Mutating an antibody Fv against YajC

A glutamine stands out from a strand of the target, ringed by side chains of the antibody's first light-chain loop. The target is the preprotein translocase subunit YajC from Verrucomicrobiae, and the site spreads across neighbouring strands, loops and the end of a helix. Every structure and every effect on binding here is computed, not measured.

Target sequence: MKTLQLILLVTAITLSAHADTLTPVKDSTQAAMLETQSGKQVELMLKSGQSIGGKVTFVGDNIVHLAALTGKEMYEATVSISDISAVVVRTAK

Starting Fv: VH: EVKLQESGPSLVKPSQTLSLTCSVTGDSVSYGVWSWIRQFPGNRLEYMGFVGRSGLTQYNPSLKSRISITRDTSKNQYYLDLNSVTTEDTAVYYCANLVNFYWGQGTTVTVSS VL: DIELTQSPATLSVTPGNSVSISCRASQSLLSFTGVQSLFWYQQKSHESPRLLIKYASFLQSGIPSRFSGSGSGTDFTLSINSVETEDLAVYFCQQDADDPYTFGGGTKLEIK

Co-folded model of the target and the binder:
Amino acid sequence: MKTLQLILLVTAITLSAHADTLTPVKDSTQAAMLETQSGKQVELMLKSGQSIGGKVTFVGDNIVHLAALTGKEMYEATVSISDISAVVVRTAK
Amino acid sequence: EVKLQESGPSLVKPSQTLSLTCSVTGDSVSYGVWSWIRQFPGNRLEYMGFVGRSGLTQYNPSLKSRISITRDTSKNQYYLDLNSVTTEDTAVYYCANLVNFYWGQGTTVTVSS
Amino acid sequence: DIELTQSPATLSVTPGNSVSISCRASQSLLSFTGVQSLFWYQQKSHESPRLLIKYASFLQSGIPSRFSGSGSGTDFTLSINSVETEDLAVYFCQQDADDPYTFGGGTKLEIK
């Protein structure tokens, strides 16, 4: 029982709302990092060298769905998670 | 069509825990961001927090240790527990998804002796 | 928290006239990706909020074109052209630029 309490505490700490920072752990995946940004604007740097900005609306096992794209606010995209080279977020002011 | 429906008691006594259920049809609570929002007498709206994929939660700091938002993916439901309520917690409680703009109908909860 | 200040608190209008509702944010709602993180809702008596405008200026599907949104940064406006009696409601702005999400205090539109 006490060890489960510690696990819950760690999870709560990693979900703190005070900063828009990425807080990876040993076994983090890009999908897990994207999930922490659900409902937030991110910029995705792709392996092609191109970037796409948008709001994270759904994170699947293989794709991420973005809405409100940069310069195309009424547009949506799906991005293959395996094609993402970096997830860029805004740090807290 | 996605529908969110709140259920739970309409009257709760001070110092008790307010527990509400949101039943979701047409979408899965296993993915996305599933929130609770309340509206006080006088119209003021307060975002309470969400539960997301993998059980990740984020809570309004004003509610800190009093709030718990959980989910049951097998029932496609998510829940609000608000501890140690006072008359100031009297409000209409909405389940909502502000990423996809889904709102429940709201349920009125009165905290009174 | 980002504070959203709406003005006026109450507005009375004769049907057919136009109105504007202001929402001012305590800090910029422009995301680093160039999106205005501001939304407008309509709430009629005994109903849940209904989305009107997303990302400051984009009309939600199914909303009459007499509704429009404008503004950027910290200053935003909801406009209702040729108000109809069904527009009797409270109107809220909402931001998702920073956690926690916050709402304006509301503007009550009354019909004369």
């Amino acid at each position: 029982m006490k060890t489960l309490q510690l696990i819950l505490l760690v999870t709560a700490i990693t979900l703190s709302a005070h900063a828009d920072t990425l807080t990876p752990v040993k076994d983090s995946t890009q999908a897990a990092m994207l999930e922490t940004q659900s409902g937030k604007q991110v910029e995705l740097m792709l392996k092609s060298g191109q970037s796409i900005g948008g709001k994270v609306t759904f994170v699947g096992d293989n794709i991420v769905h973005l809405a409100a794209l940069t310069g195309k606010e009424m547009y949506e995209a799906t991005v293959s998670i395996s094609d993402i080279s970096a997830v860029v977020v805004r740090t807290a002011k | 069509e996605v529908k969110l429906q709140e259920s739970g008691p309409s009257l709760v006594k001070p110092s008790q825990t307010l527990s509400l259920t949101c039943s979701v049809t047409g979408d899965s609570v296993s993915y996305g961001v599933w929130s609770w929002i309340r509206q006080f007498p006088g119209n003021r709206l307060e975002y309470m927090g969400f539960v997301g994929r993998s059980g990740l939660t984020q809570y309004n700091p004003s509610l800190k240790s009093r709030i718990s938002i959980t989910r049951d993916t097998s029932k496609n439901q998510y829940y609000l527990d608000l501890n140690s309520v006072t008359t100031e917690d009297t409000a209409v409680y909405y389940c909502a998804n502000l990423v996809n703009f889904y709102w429940g109908q709201g349920t009125t909860v009165t905290v009174s002796s | 928290d980002i504070e959203l200040t709406q003005s006026p608190a109450t507005l009375s209008v004769t049907p057919g006239n136009s109105v504007s509702i202001s929402c001012r944010a305590s800090q910029s709602l422009l995301s680093f990706t160039g999106v205005q993180s501001l939304f407008w809702y309509q709430q009629k008596s005994h109903e849940s909020p209904r989305l009107l405008i997303k990302y400051a200026s984009f009309l939600q599907s199914g909303i009459p074109s007499r509704f429009s949104g404008s503004g950027s940064g910290t200053d935003f406006t909801l406009s209702i052209n040729s108000v109809e009696t069904e527009d009797l409601a409270v109107y809220f702005c909402q931001q998702d630029a920073d956690d926690p999400y916050t709402f304006g205090g509301g503007t009550k539109l009354e019909i004369k």

Numbering runs sequentially along each chain, not by an antibody scheme. Each variant is made from, and compared with, the template, the best design so far.

Glutamine in place of light-chain Tyr101 is predicted to be tolerated, and the template stays. The CDR-L3 tyrosine hydrogen-bonds to the backbone of target Gly39, while glutamine finds no lasting partner, so that bond appears dispensable.

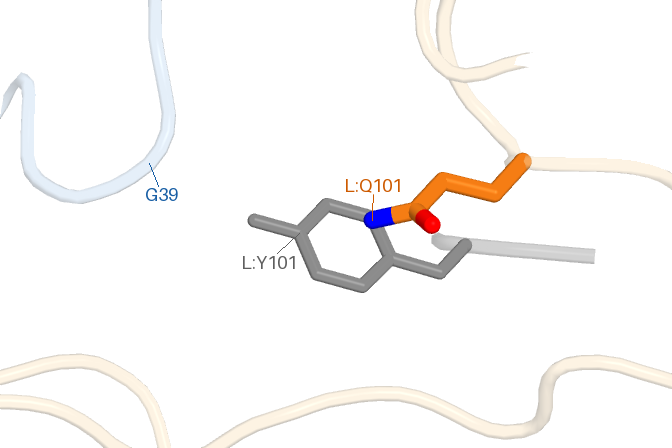
Glutamine in place of light-chain Tyr101 beside target Gly39, with the old side chain gray, the new one orange and the target blue. The close-ups each come from a single predicted structure, whose polar contacts are dashed; the text follows the consensus of the predictions, so the two can differ.

Phenylalanine in place of heavy-chain Gln58, with methionine in place of light-chain Leu30, leaves computed binding about level, and neither is kept. The glutamine rests against target Ala17, which phenylalanine only grazes. Neither leucine nor methionine holds a contact.

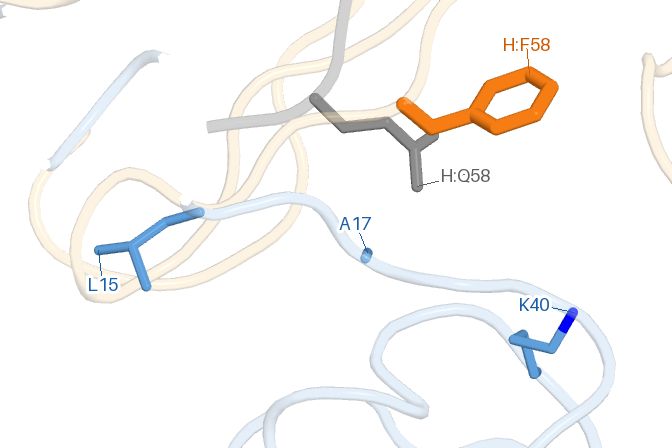
Phenylalanine in place of heavy-chain Gln58, with target Leu15, Ala17 and Lys40.

With tyrosine in place of heavy-chain Leu56 and arginine in place of light-chain Asp99, computed binding goes up sharply. Both mutations enter the template. The aspartate pairs with target Lys40 but sits near the like-charged target Asp20. Arginine instead lies along Lys40 and hydrogen-bonds to the backbone of target Thr36 and Ser38, at the end of the helix, where exposed carbonyls generally welcome a positive donor. Tyrosine keeps leucine's contacts with target Glu35 and Thr36 and loses target Leu15. This variant cannot apportion the gain.

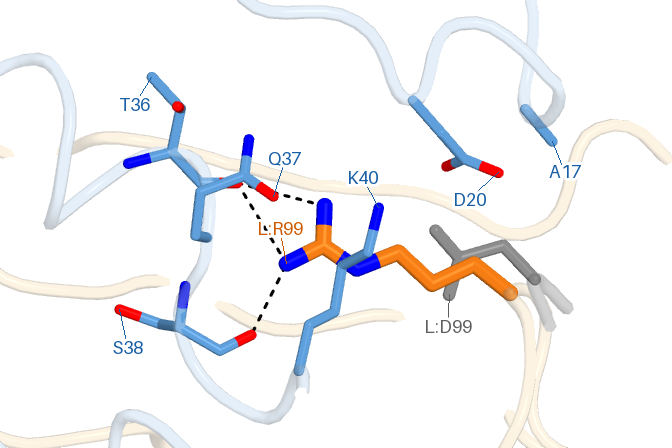
Arginine in place of light-chain Asp99, with target Asp20, Thr36, Ser38 and Lys40.

Proline in place of light-chain Phe32, with glutamate in place of light-chain Arg99, is predicted to be severely damaging and is dropped. The variant has no reliable binding geometry, so only the old contacts offer clues. The phenylalanine spans target residues 41 to 43 and 88 to 90, a surface proline could hardly cover, and glutamate cannot donate arginine's hydrogen bonds.

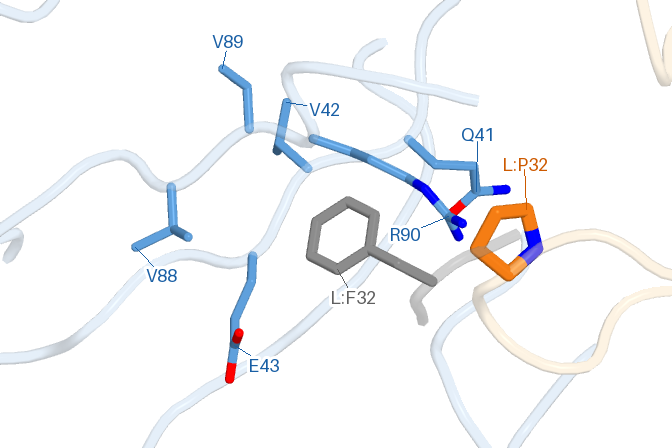
Proline in place of light-chain Phe32, with target Gln41 to Glu43 and Val88 to Arg90.

Arginine in place of heavy-chain Tyr31, with lysine in place of light-chain Asp96, is far inferior by the score, and the template stands. How this variant docks is uncertain. In the template, the tyrosine lies against target Phe58 and Gly60, and the aspartate forms a salt bridge with target Lys55. Lost aromatic packing or repulsion between lysines could each be responsible.

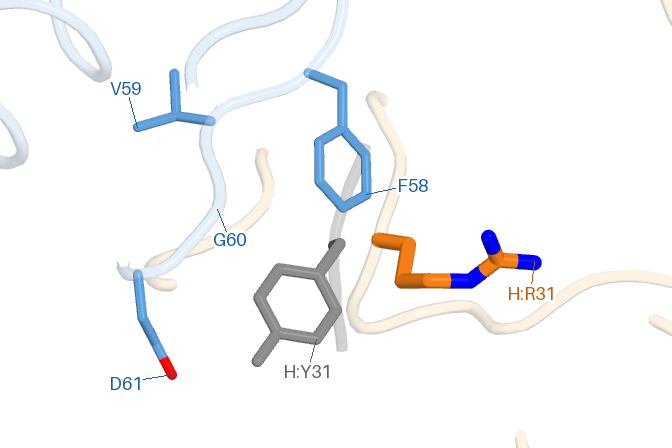
Arginine in place of heavy-chain Tyr31, laid onto the template's pose, with target Phe58 to Asp61.

Tyrosine in place of heavy-chain Arg53 and aspartate in place of light-chain Tyr55 are predicted to impair binding greatly. Both are discarded, and no trustworthy arrangement emerges. The template's arginine hydrogen-bonds with target Glu35 and Val59 and pairs with target Asp61, a charge match that tyrosine cannot supply. Light-chain Tyr55 hydrogen-bonds to target Lys55 and covers target Ala68, probably too long a reach for aspartate.

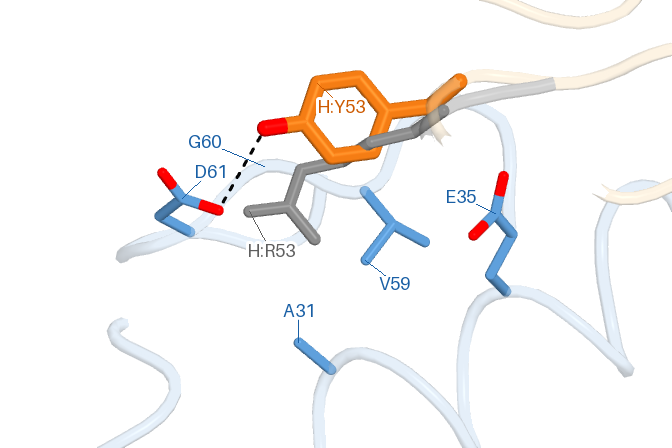
Tyrosine in place of heavy-chain Arg53, with target Glu35, Val59 and Asp61.

Aspartate in place of light-chain Ala97 is predicted to be advantageous and joins the template. Alanine makes no stable contact, whereas aspartate gains a salt bridge and a backbone hydrogen bond with target Arg90. Neighbouring light-chain Asp98 now pairs with Arg90 too. Charge complementarity is the likely reason for the gain.

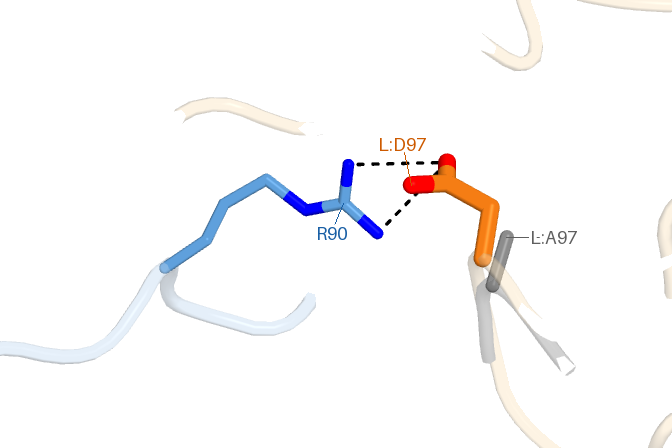
Aspartate in place of light-chain Ala97, with target Arg90.

With serine in place of light-chain Asp98 and aspartate in place of light-chain Arg99, computed binding goes down, so neither stays. Serine gives up the salt bridge to target Arg90. Aspartate restores the pairing with target Lys40 but loses arginine's bonds to the target backbone, and the trade appears unfavorable overall.

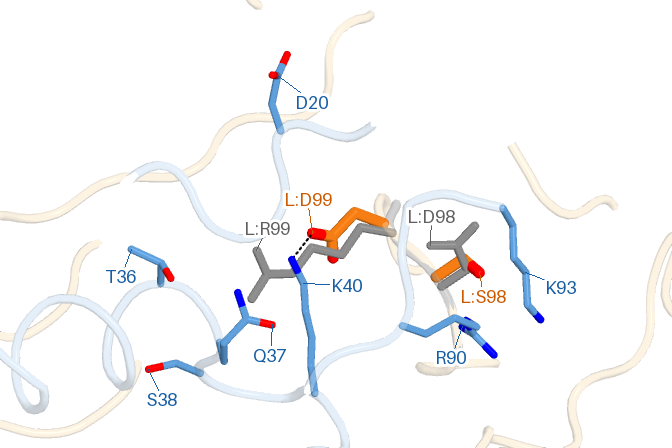
Serine and aspartate in place of light-chain Asp98 and Arg99, with target Thr36, Ser38, Lys40 and Arg90.

Aspartates in place of heavy-chain Gly55 and light-chain Gly34 are predicted to improve binding, and both are carried forward. The contacts do not explain this. Heavy-chain position 55 has no regular partner before or after, and light-chain Asp34 only brushes target Thr70 and Glu73, where glycine brushes Glu73. Meanwhile light-chain Asp98 loses its salt bridge, and heavy-chain Arg53 its hydrogen bond to target Val59.

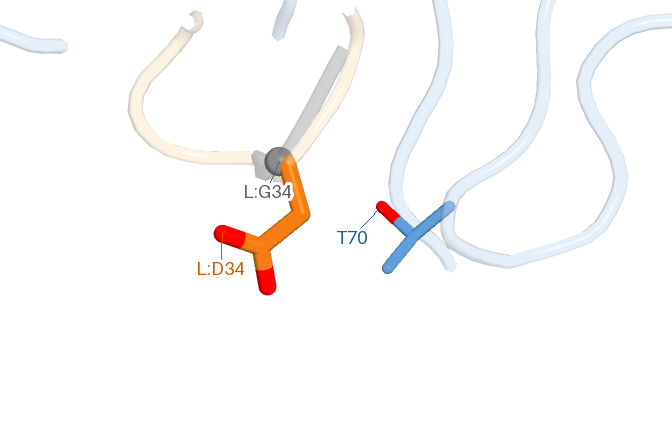
Aspartate in place of light-chain Gly34, with target Thr70.

Asparagine in place of heavy-chain Gln58, with tryptophan in place of light-chain Tyr101, is about equal by the score and is not adopted. Asparagine gives up a faint contact with target Ala19, and tryptophan leans on target Gly39 instead of hydrogen-bonding to it.

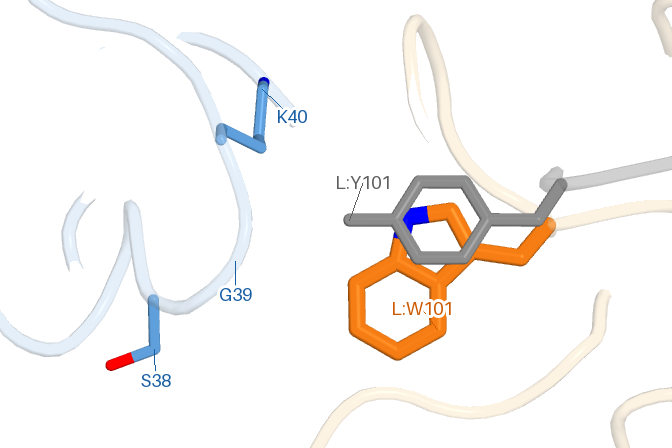
Tryptophan in place of light-chain Tyr101, with target Ser38, Gly39 and Lys40.

Leucine in place of light-chain Arg99 is predicted to be very damaging, so arginine stays. Leucine still lies against target Lys40 but cannot bond to the backbone of target Thr36 and Ser38. This lone mutation suggests that those bonds matter enough to outweigh arginine's closeness to the positive Lys40.

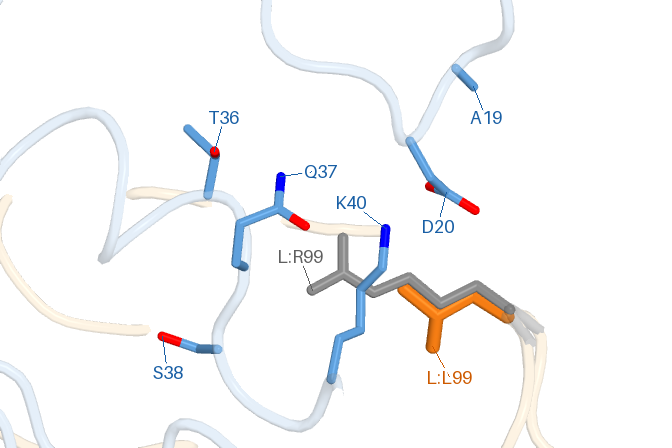
Leucine in place of light-chain Arg99, with target Thr36, Ser38 and Lys40.

Tryptophan in place of light-chain Tyr101, now alone, is predicted to be tolerated without displacing the template. Packing again replaces the hydrogen bond at target Gly39, consistent with a permissive position.

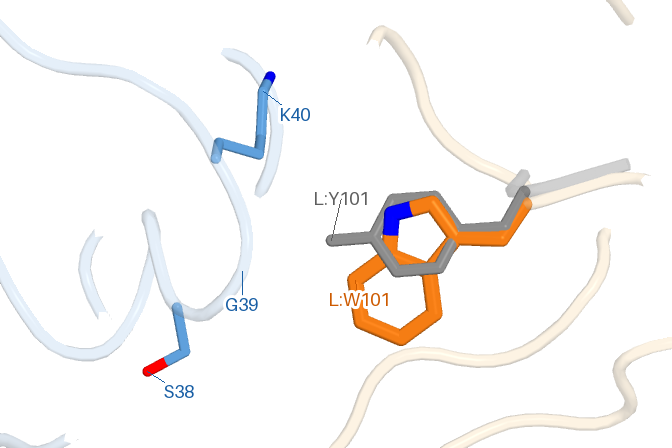
Tryptophan in place of light-chain Tyr101 as a single mutation, with target Ser38 to Lys40.

With isoleucine in place of heavy-chain Phe50 and serine in place of heavy-chain Tyr56, computed binding goes down steeply, and the pair is rejected. The phenylalanine covers target Ser38, and the tyrosine target Glu35 and Thr36. Neither smaller side chain keeps hold, suggesting that the helix end needs bulk against it.

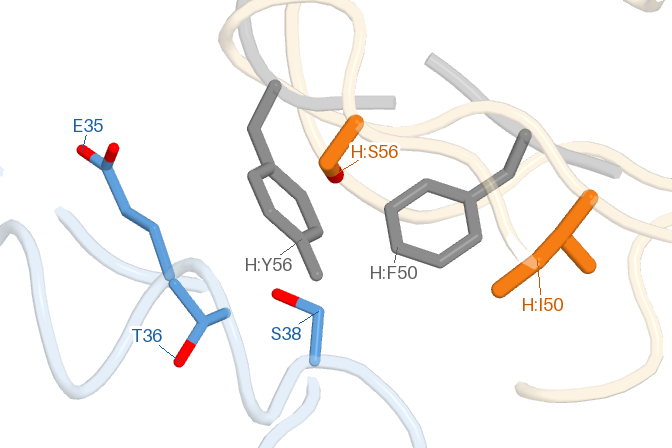
Isoleucine and serine in place of heavy-chain Phe50 and Tyr56, with target Glu35, Thr36 and Ser38.

Lysine in place of light-chain Ser57 is predicted to be neutral and is not retained. Neither side chain engages the target from this CDR-L2 position.

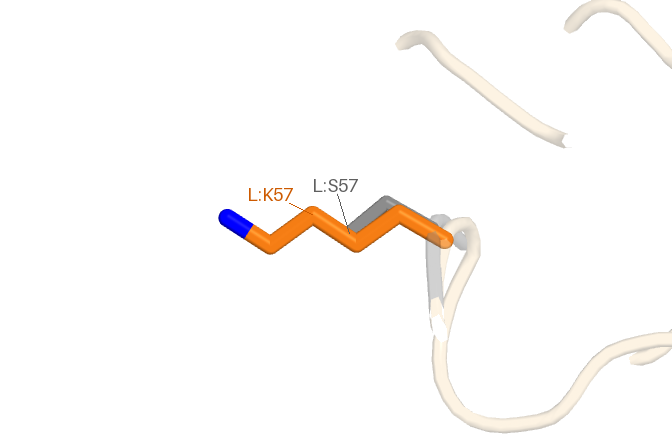
Lysine in place of light-chain Ser57, with no target residue near enough to draw.

Glycine in place of heavy-chain Gln58, with serine in place of light-chain Phe39, is greatly inferior by the score and is set aside. Only glancing contacts with target Ala19 and Lys55 vanish directly. However, heavy-chain Tyr31 also lets go of target Gly60 and Asp61, and heavy-chain Phe50 of target Ser38, so one or both original residues may support the binding loops.

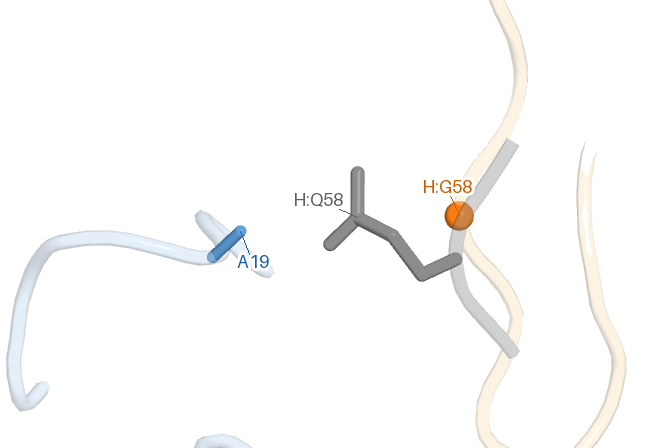
Glycine in place of heavy-chain Gln58, with target Ala19.

Proline in place of heavy-chain Ser54 and aspartate in place of light-chain Ser31 are predicted to impair binding severely, and neither is kept. Aspartate retains serine's contact with target Gln41 and adds a salt bridge to target Arg90. Yet light-chain Phe32 slips off Gln41, and heavy-chain Phe50 and Arg53 lose packing on target Ser38 and Val59. Heavy-chain position 54 holds no contact either way, but proline may distort its loop.

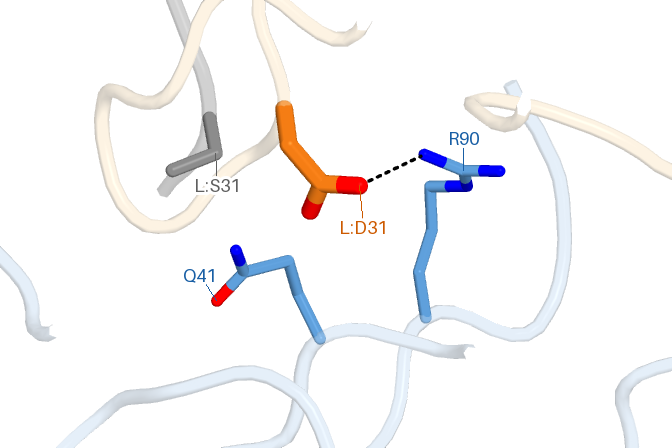
Aspartate in place of light-chain Ser31, with target Gln41 and Arg90.

The best design overall carries heavy-chain Asp55 and Tyr56 and light-chain Asp34, Asp97 and Arg99. Its predicted binding is far better than at the start, and its interface is modelled with confidence.

Final Fv: VH: EVKLQESGPSLVKPSQTLSLTCSVTGDSVSYGVWSWIRQFPGNRLEYMGFVGRSDYTQYNPSLKSRISITRDTSKNQYYLDLNSVTTEDTAVYYCANLVNFYWGQGTTVTVSS VL: DIELTQSPATLSVTPGNSVSISCRASQSLLSFTDVQSLFWYQQKSHESPRLLIKYASFLQSGIPSRFSGSGSGTDFTLSINSVETEDLAVYFCQQDDDRPYTFGGGTKLEIK

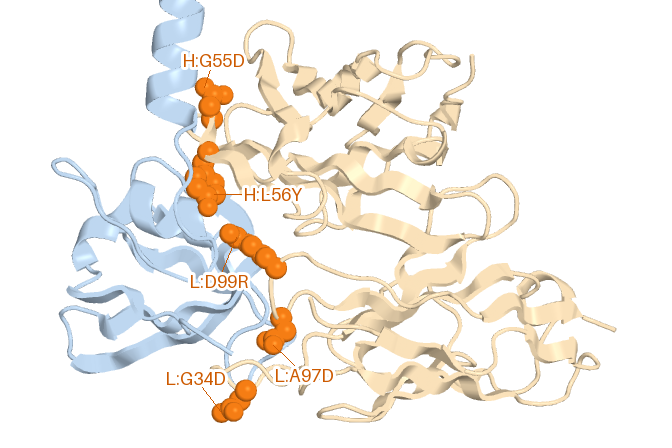
The final complex, with the target pale blue, the binder pale orange and side chains that differ from the start as orange spheres.

The predictions most clearly favor a long hydrogen-bond donor, arginine, at light-chain 99 for the backbone of target Thr36 and Ser38, and an acid at light-chain 97 for target Arg90. Single mutations support both.

On the weaker evidence of paired mutations, they favor aromatics at light-chain 32 over the strands around target Gln41, at heavy-chain 31 beside target Phe58, and at heavy-chain 50 and 56 against the helix end. They also favor heavy-chain Arg53 facing target Asp61, and light-chain Asp96 and Tyr55 facing target Lys55. Aspartates at heavy-chain 55 and light-chain 34 help as a pair, for unclear reasons.

Light-chain 57 and 101 accept the substitutions tried. The predictions count against variants that shrink the aromatic side chains, including light-chain Phe39, reverse the matched charges, remove light-chain Arg99, or bring proline into the contact loops.